# Mutating a minibinder against IscA

The target is IscA from Acidaminobacter, an iron-binding protein involved in iron-sulfur cluster assembly. The site lies across several strands and their adjoining loops, and mixes hydrophobic side chains with charged ones.

Target sequence: MKLILSEEVLSFAASKGEKALTVDLFTAGNSCIPVSEPHVHFGPPKDPVHKYDVLEQDGLKIYIFKGADAKKGEIRIHVKRFLGMKSLEAEGLNML

Starting binder, 69 residues: SFWYSLPFRFRRLLYRYPSPEFRRILEERIRRFAEEIDEEEDLSDDEIERRFERFKEEVAREYREFRSQ

Co-folded model of the target and the binder:
């Protein structure tokens, strides 16, 4: 599996002084319609050893939830803007 | 759709408050919050985060009032 970080992601990390990035899975457990989606945040996850694969790339320590399945063998991370707010987003993951 | 265009932090709030009627209220509050952030110059990431924490508290309070009607 290949991880691609856009230049904007690297710039964003540098501007915040961040050295780690986590690709995580969110699951809403109490919904009548279950929801699972990937989300990306700076910093390490709560339980990095048991639930994540770890790699180092582009000067960042990257944590990816175990079982992540990439549609074309690639996960792409990019910056999403909503008005004046920036956030990290992941593309290319199969979601069940 | 409006839901899929939102950053995760807002989508997480929408999942927390699944009432359709309150969801419409929350969508308007989210839009207003984001516009306020966009209009202010030179906000640090820390200040935005503090404002978002306050926003979440206000939404929780508003939901309690909504439920009591």
């Amino acid at each position: 599996m290949k991880l691609i970080l856009s230049e904007e992601v690297l710039s964003f990390a540098a501007s915040k002084g961040e050295k780690a990035l986590t690709v995580d899975l969110f699951t809403a457990g109490n919904s009548c319609i279950p929801v699972s989606e990937p989300h990306v945040h700076f910093g390490p996850p709560k339980d990095p050893v048991h639930k994540y694969d770890v790699l180092e790339q582009d000067g960042l320590k990257i944590y990816i939830f175990k079982g992540a399945d990439a549609k074309k063998g690639e996960i792409r991370i990019h910056v999403k803007r909503f008005l004046g707010m920036k956030s990290l987003e992941a593309e290319g993951l199969n979601m069940l | 759709s409006f839901w899929y265009s939102l950053p995760f932090r807002f989508r997480r709030l929408l999942y927390r408050y699944p009432s359709p009627e309150f969801r419409r209220i929350l969508e308007e509050r989210i839009r207003r919050f984001a516009e306020e952030i966009d209009e202010e110059e030179d906000l640090s990431d820390d200040e935005i985060e503090r404002r978002f924490e306050r926003f979440k508290e206000e939404v929780a309070r508003e939901y309690r009032e909504f439920r009591s009607q």

All structures and outcomes here are computed predictions, and none was measured in an experiment.

At the start, the binder's first helix sets Phe8 and Tyr15 against target Phe26 and Glu37, while binder Arg11 forms salt bridges with target Glu37 and Glu89. The binder's opening loop makes backbone hydrogen bonds to target Lys80, and its first two helices meet the target stretch from Phe82 to Met85. Each round mutates the current lead, the best binder so far, and is judged against it.

Round 1. For R12K with R16V, the predicted outcome is essentially no change in affinity. Binder Lys12 rests on target Phe26 as arginine did, suggesting that either long aliphatic stem can cover the ring. Binder position 16 has no lasting target contact before or after. The starting design remains the current lead.

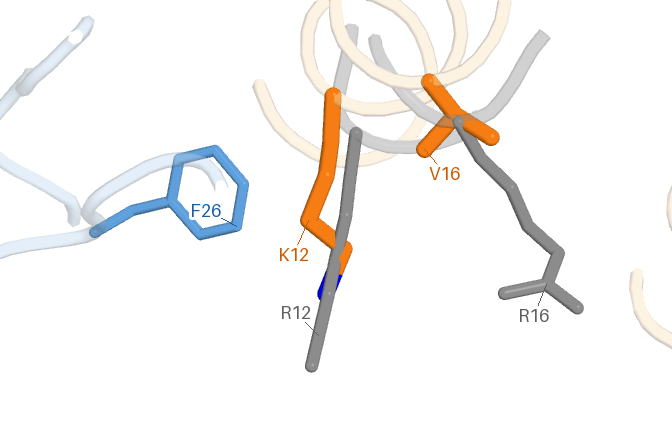
R12K and R16V with target Phe26, showing old side chains in gray, new ones in orange and the target residue in blue. The close-ups each come from a single predicted structure, whose polar contacts are dashed; only those that persist from model to model count as bonds in the text.

Round 2. In silico, L6G with R31K should lower affinity for the target. Binder Leu6 lies against target Phe82 and makes a backbone hydrogen bond to target Lys80, whereas binder Arg31 only grazes target Leu83. The variant cannot be placed reliably, perhaps because glycine removes hydrophobic contact and loosens the loop. Neither mutation is kept.

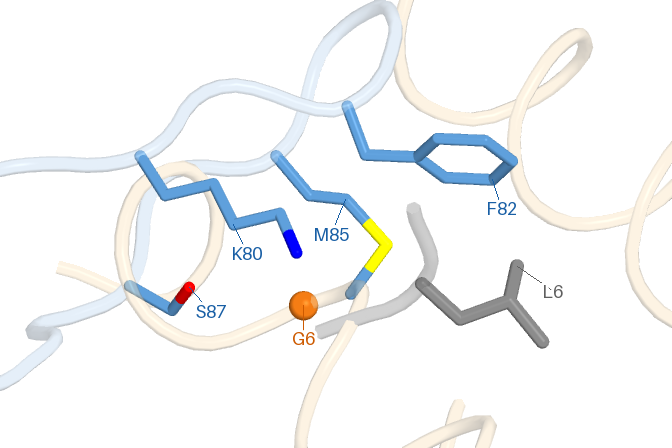
L6G laid onto the earlier design's pose, with target Lys80, Phe82, Met85 and Ser87.

Round 3. The variant carrying R11E and A34V gives a predicted loss of affinity. Its binding position is uncertain, but glutamate in place of binder Arg11 would plausibly turn attraction to target Glu37 and Glu89 into repulsion. Valine might also crowd target Phe82 and Leu83, which binder Ala34 touches. The current lead stands.

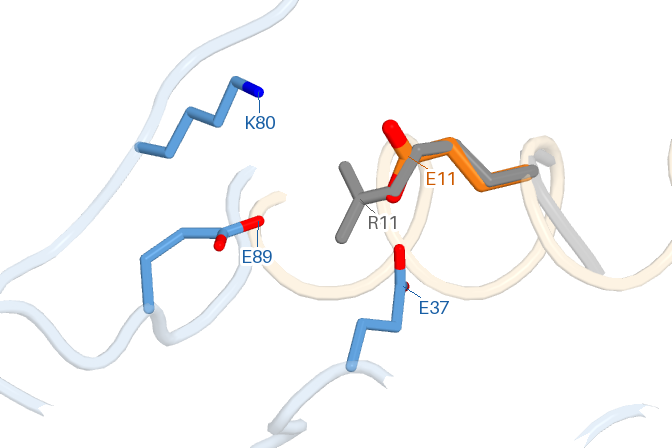
R11E laid onto the earlier design's pose, with target Glu37, Lys80 and Glu89.

Round 4. Introduce P18G and D45E, and predicted binding improves. The pose shifts: binder Asp45 lay against target Lys16, while Glu45 brushes target Gly84 and Lys86. Binder Pro7 gains contact with target Lys80, and binder Phe33 moves from target Met85 to Leu83. Binder Ala34 and Asp38 give up packing against target Phe82 and Leu83, respectively. Binder position 18 makes no steady contact, although glycine could help the loop adjust. Either mutation may be responsible, and both enter the current lead.

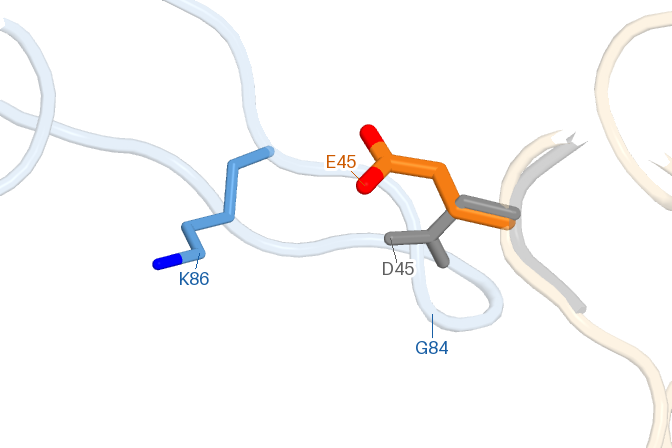
D45E with target Gly84 and Lys86, the old binder laid onto the new pose.

Round 5. Once F8Y, R11K, R12H and D38E are in the sequence, affinity is expected to be far lower. No dependable pose emerges. Binder Phe8 sits against target Phe26, Glu37 and His39, where an added hydroxyl may not fit, and lysine may not span the two target glutamates as binder Arg11 does. The other mutations alter residues touching target Phe26 and Leu83, so the cause stays open. All four are dropped.

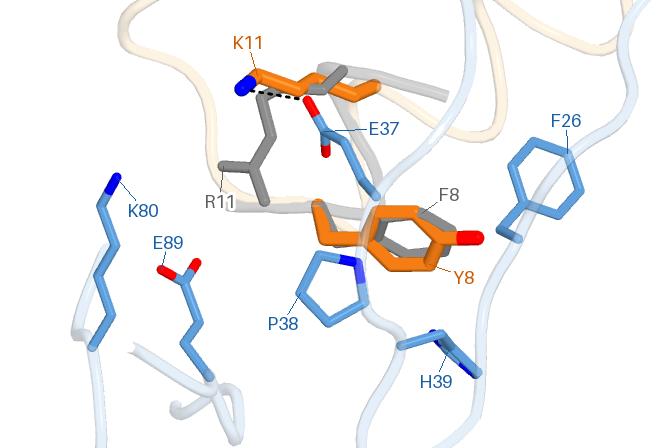
F8Y and R11K with target Phe26, Glu37, Pro38, His39, Lys80 and Glu89.

Round 6. For P7Y with Y15M, the prediction is a large loss of affinity, with no clear binding position. Binder Pro7 touches target Lys80 and Phe82 and may stiffen the entry to the first helix. Binder Tyr15 covers target Phe26, Val35 and Glu37 and hydrogen bonds to that glutamate, and methionine offers neither its ring nor its hydroxyl. The current lead is unchanged.

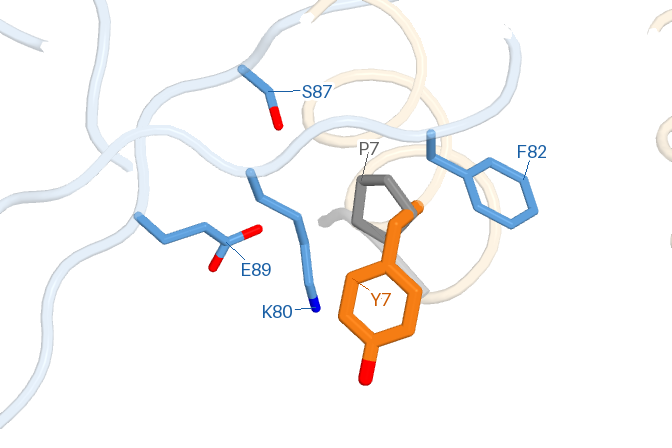
P7Y laid onto the earlier design's pose, with target Lys80, Phe82, Ser87 and Glu89.

Round 7. In silico, F10G with D38Y should lower affinity sharply. Binder Phe10 nestles against target Phe82 and Met85, while binder Asp38 only skims target Leu83. The variant has no trustworthy pose, but glycine would remove a large hydrophobic surface and tends to destabilize helices, either of which could explain the loss. Both mutations are discarded.

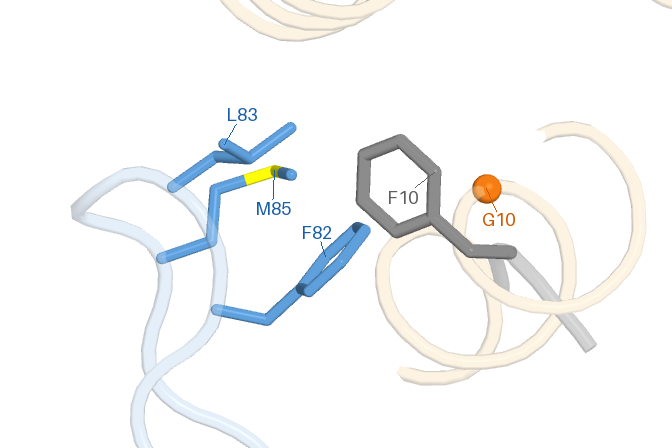
F10G with target Phe82, Leu83 and Met85.

Round 8. The variant with E35R and I48V shows a predicted gain in affinity. In the binder's third helix, Val48 keeps the contact that isoleucine made with target Met85. Binder position 35 has no persistent contact in either form, and binder Tyr4 loses its backbone hydrogen bond to target Lys80. These contacts do not explain the gain. The variant becomes the current lead.

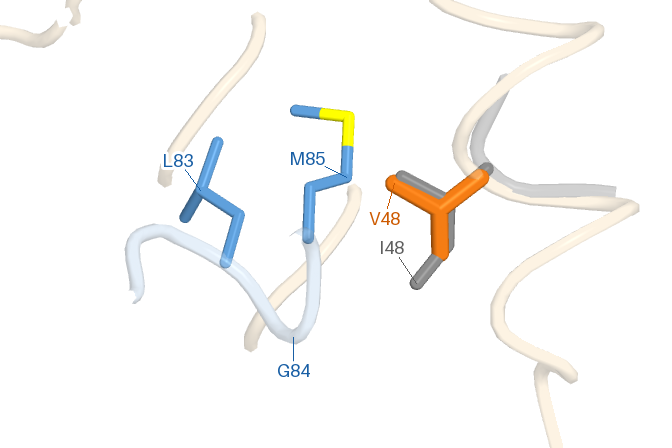
I48V with target Leu83, Gly84 and Met85.

Round 9. Introduce S5M and R9K, and modelled binding declines steeply. In the current lead, binder Ser5 makes a backbone hydrogen bond to target Lys80, and binder Arg9 leans on target Met85. Methionine could in principle keep a backbone bond, though its bulk might reshape the loop. Without a reliable pose this remains a guess, and neither mutation is retained.

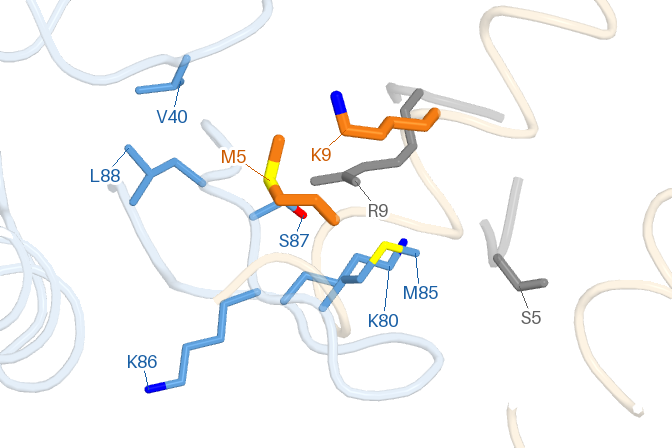
S5M and R9K laid onto the earlier design's pose, with target residues including Lys80, Met85 and Lys86.

Round 10. With F2W and D38E in the sequence, predicted affinity is higher. Binder Asp38 hardly reached target Leu83, whereas Glu38 settles against it, plausibly thanks to its extra methylene. Binder position 2 has no steady contact either way, though its contribution cannot be excluded. Both mutations join the current lead, which suggests that the loss in round 5 owed more to the companions of D38E.

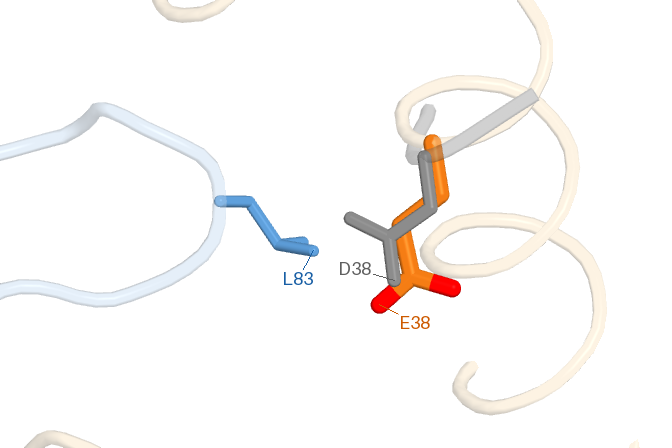
D38E with target Leu83.

Round 11. For F8K with V48Y, the predicted outcome is a large drop in affinity, and the pose is unresolved. Lysine puts a flexible, charged chain where the ring of binder Phe8 meets target Phe26, Glu37 and His39. Tyrosine may also be too bulky where binder Val48 meets target Met85. The current lead stays.

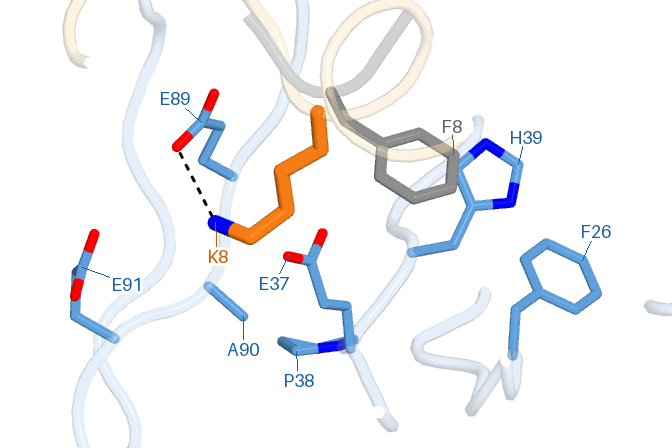
F8K with target residues including Phe26, Glu37, His39 and Glu89.

Round 12. In silico, F10Y, R11I, E38K and V48P together should greatly lower affinity. No convincing complex results, and there are several possible reasons. Isoleucine cannot keep the salt bridge from binder Arg11 to target Glu37, tyrosine brings a polar group toward target Phe82 and Met85, and proline may distort the binder's third helix. The binder's charge beside target Leu83 also reverses. None is kept.

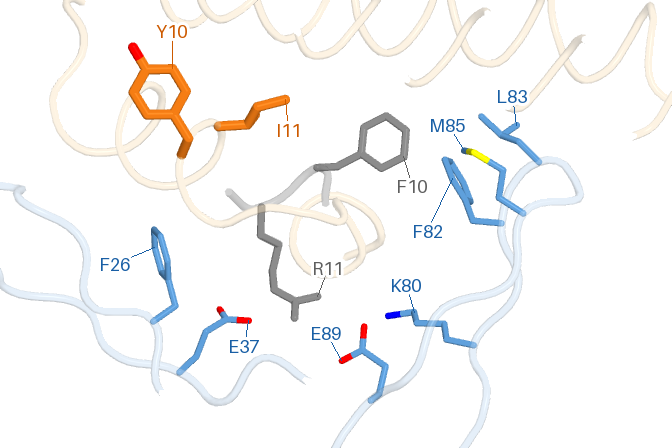
F10Y and R11I laid onto the earlier design's pose, with target residues including Glu37, Phe82, Met85 and Glu89.

Round 13. The variant with I37V and R67L has about the same predicted affinity. Binder Val37 sits against target Leu83, which isoleucine only brushed, but binder Phe52 loses contact with target Met85, so the effects may cancel. Binder position 67 has no lasting target contact. The current lead holds.

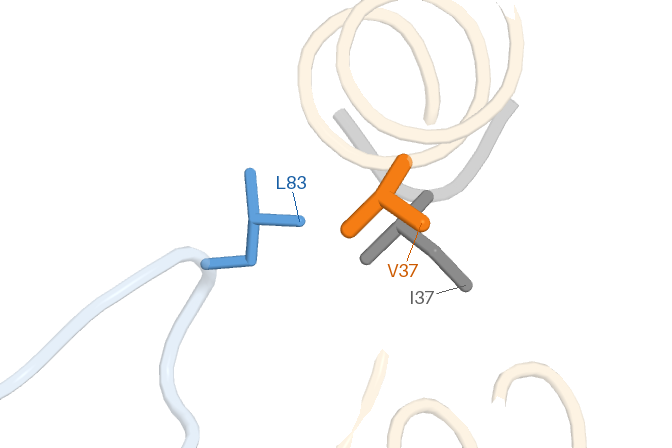
I37V with target Leu83.

Round 14. Introduce F8W, Y15G, F33D and E45P, and computed binding falls a long way, leaving no credible pose. Tryptophan may overfill the space of binder Phe8, while glycine removes the ring that binder Tyr15 lays across target Phe26, Ala28, Val35 and Glu37. Aspartate would put a charge against hydrophobic target Leu83, and proline would give up the hydrogen bond from binder Glu45 to the backbone of target Lys86. All are set aside.

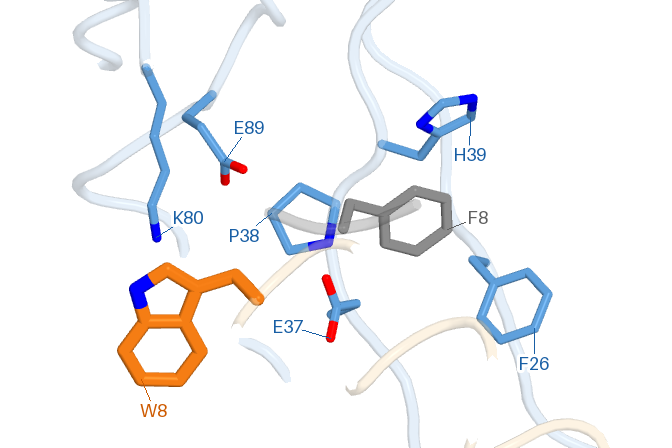
F8W laid onto the earlier design's pose, with target residues including Phe26, Glu37 and His39.

Round 15. Once R16V and I37V are in the sequence, affinity is expected to be roughly unchanged. Binder Val37 again makes fuller contact with target Leu83, and binder position 16 makes no steady contact. As in round 13, closer packing at one spot need not improve the whole design. Neither mutation is adopted here.

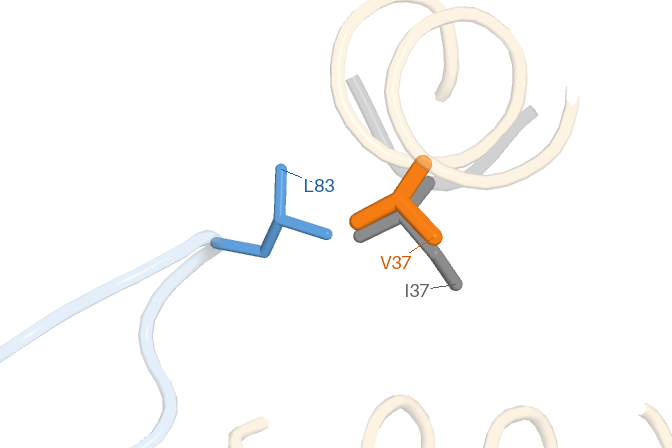
I37V beside target Leu83.

Round 16. For W3F, R9P, R16V and E41G, the predicted outcome is a gain of affinity. Binder Arg9 lay against target Met85 and hydrogen bonded to the backbone of target Lys86, whereas Pro9 merely grazes target Ser87. Binder Val16 now lightly touches target Phe26 and Ser31, and binder Trp2 gains packing against target Phe82. Binder positions 3 and 41 have no steady contacts. Proline is often tolerated in a helix's first turn, and its rigidity or the new aromatic contact may outweigh the losses. All four pass into the current lead, with no single one isolated as the cause.

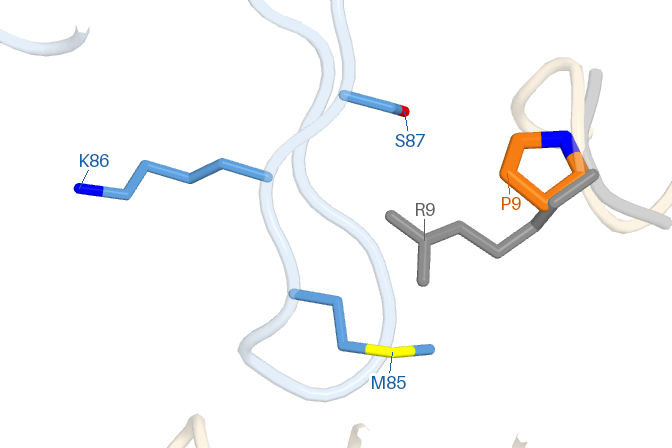
R9P with target Met85, Lys86 and Ser87.

Round 17. In silico, L6Q, R11L, S19A and E38R should lower affinity severely. The variant cannot be positioned with confidence. Leucine cannot replace the salt bridges of binder Arg11, and glutamine is probably a poorer partner than binder Leu6 for target Phe82. The other mutations alter a faint contact with target Cys32 and the packing against target Leu83. The current lead is retained.

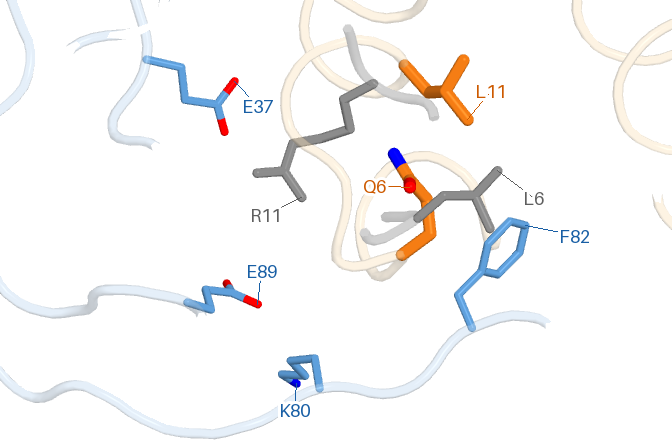
R11L and L6Q laid onto the earlier design's pose, with target Glu37, Lys80, Phe82 and Glu89.

Round 18. The variant with R11V and R23Y gives a large predicted loss of affinity and no settled pose. Binder Arg23 has no steady target contact, so suspicion falls on position 11. Valine would relieve any repulsion from target Lys80, but losing the salt bridges to target Glu37 and Glu89 probably costs much more. Neither mutation is carried forward.

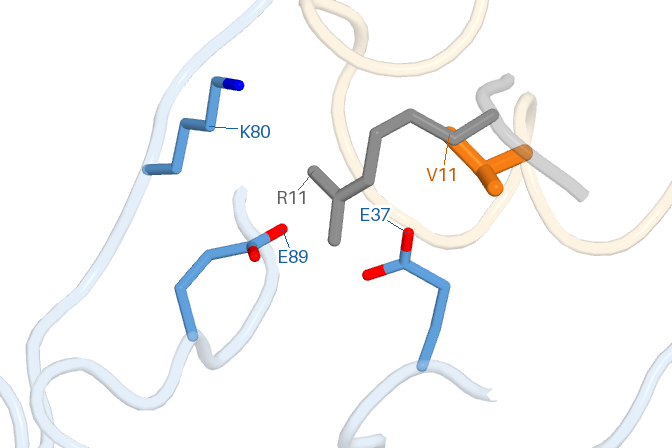
R11V with target Glu37, Lys80 and Glu89.

The best design overall comes from round 16 and carries F2W, W3F, R9P, R16V, P18G, E35R, D38E, E41G, D45E and I48V. Its interface is modelled with confidence, and it is predicted to bind far better than the starting design.

Final sequence: SWFYSLPFPFRRLLYVYGSPEFRRILEERIRRFAREIEEEGDLSEDEVERRFERFKEEVAREYREFRSQ

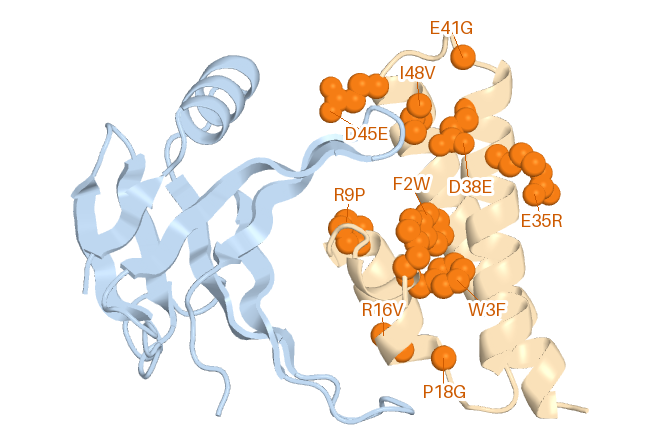
The final complex, with the target in pale blue, the binder in pale orange and side chains that differ from the start as orange spheres.

The predictions favor a first helix with aromatic rings around an arginine. Binder Phe8 and Tyr15 cover the surface near target Phe26 and Glu37, binder Phe10 meets target Phe82 and Met85, and binder Arg11 pairs with target Glu37 and Glu89. Every variant that replaces one of these four fares worse, even with a similar side chain, although each also carries other mutations, so their individual importance is inferred.

Around that core, the predictions favor keeping binder Ser5, Leu6 and Pro7 along target Lys80 and Phe82, with binder Trp2 adding contact to the latter. Target Leu83 is covered by binder Phe33, Ala34, Ile37 and Glu38, and target Met85 by binder Val48, Glu49 and Phe52, so hydrophobic groups and glutamate stems seem to suit this loop. There is room for lysine at binder position 12, valine at 37 and proline at 9. The changes to avoid, on these predictions, are removing or enlarging the first helix's interface rings, replacing Arg11, and putting glycine or a polar residue where a hydrophobic side chain meets the target.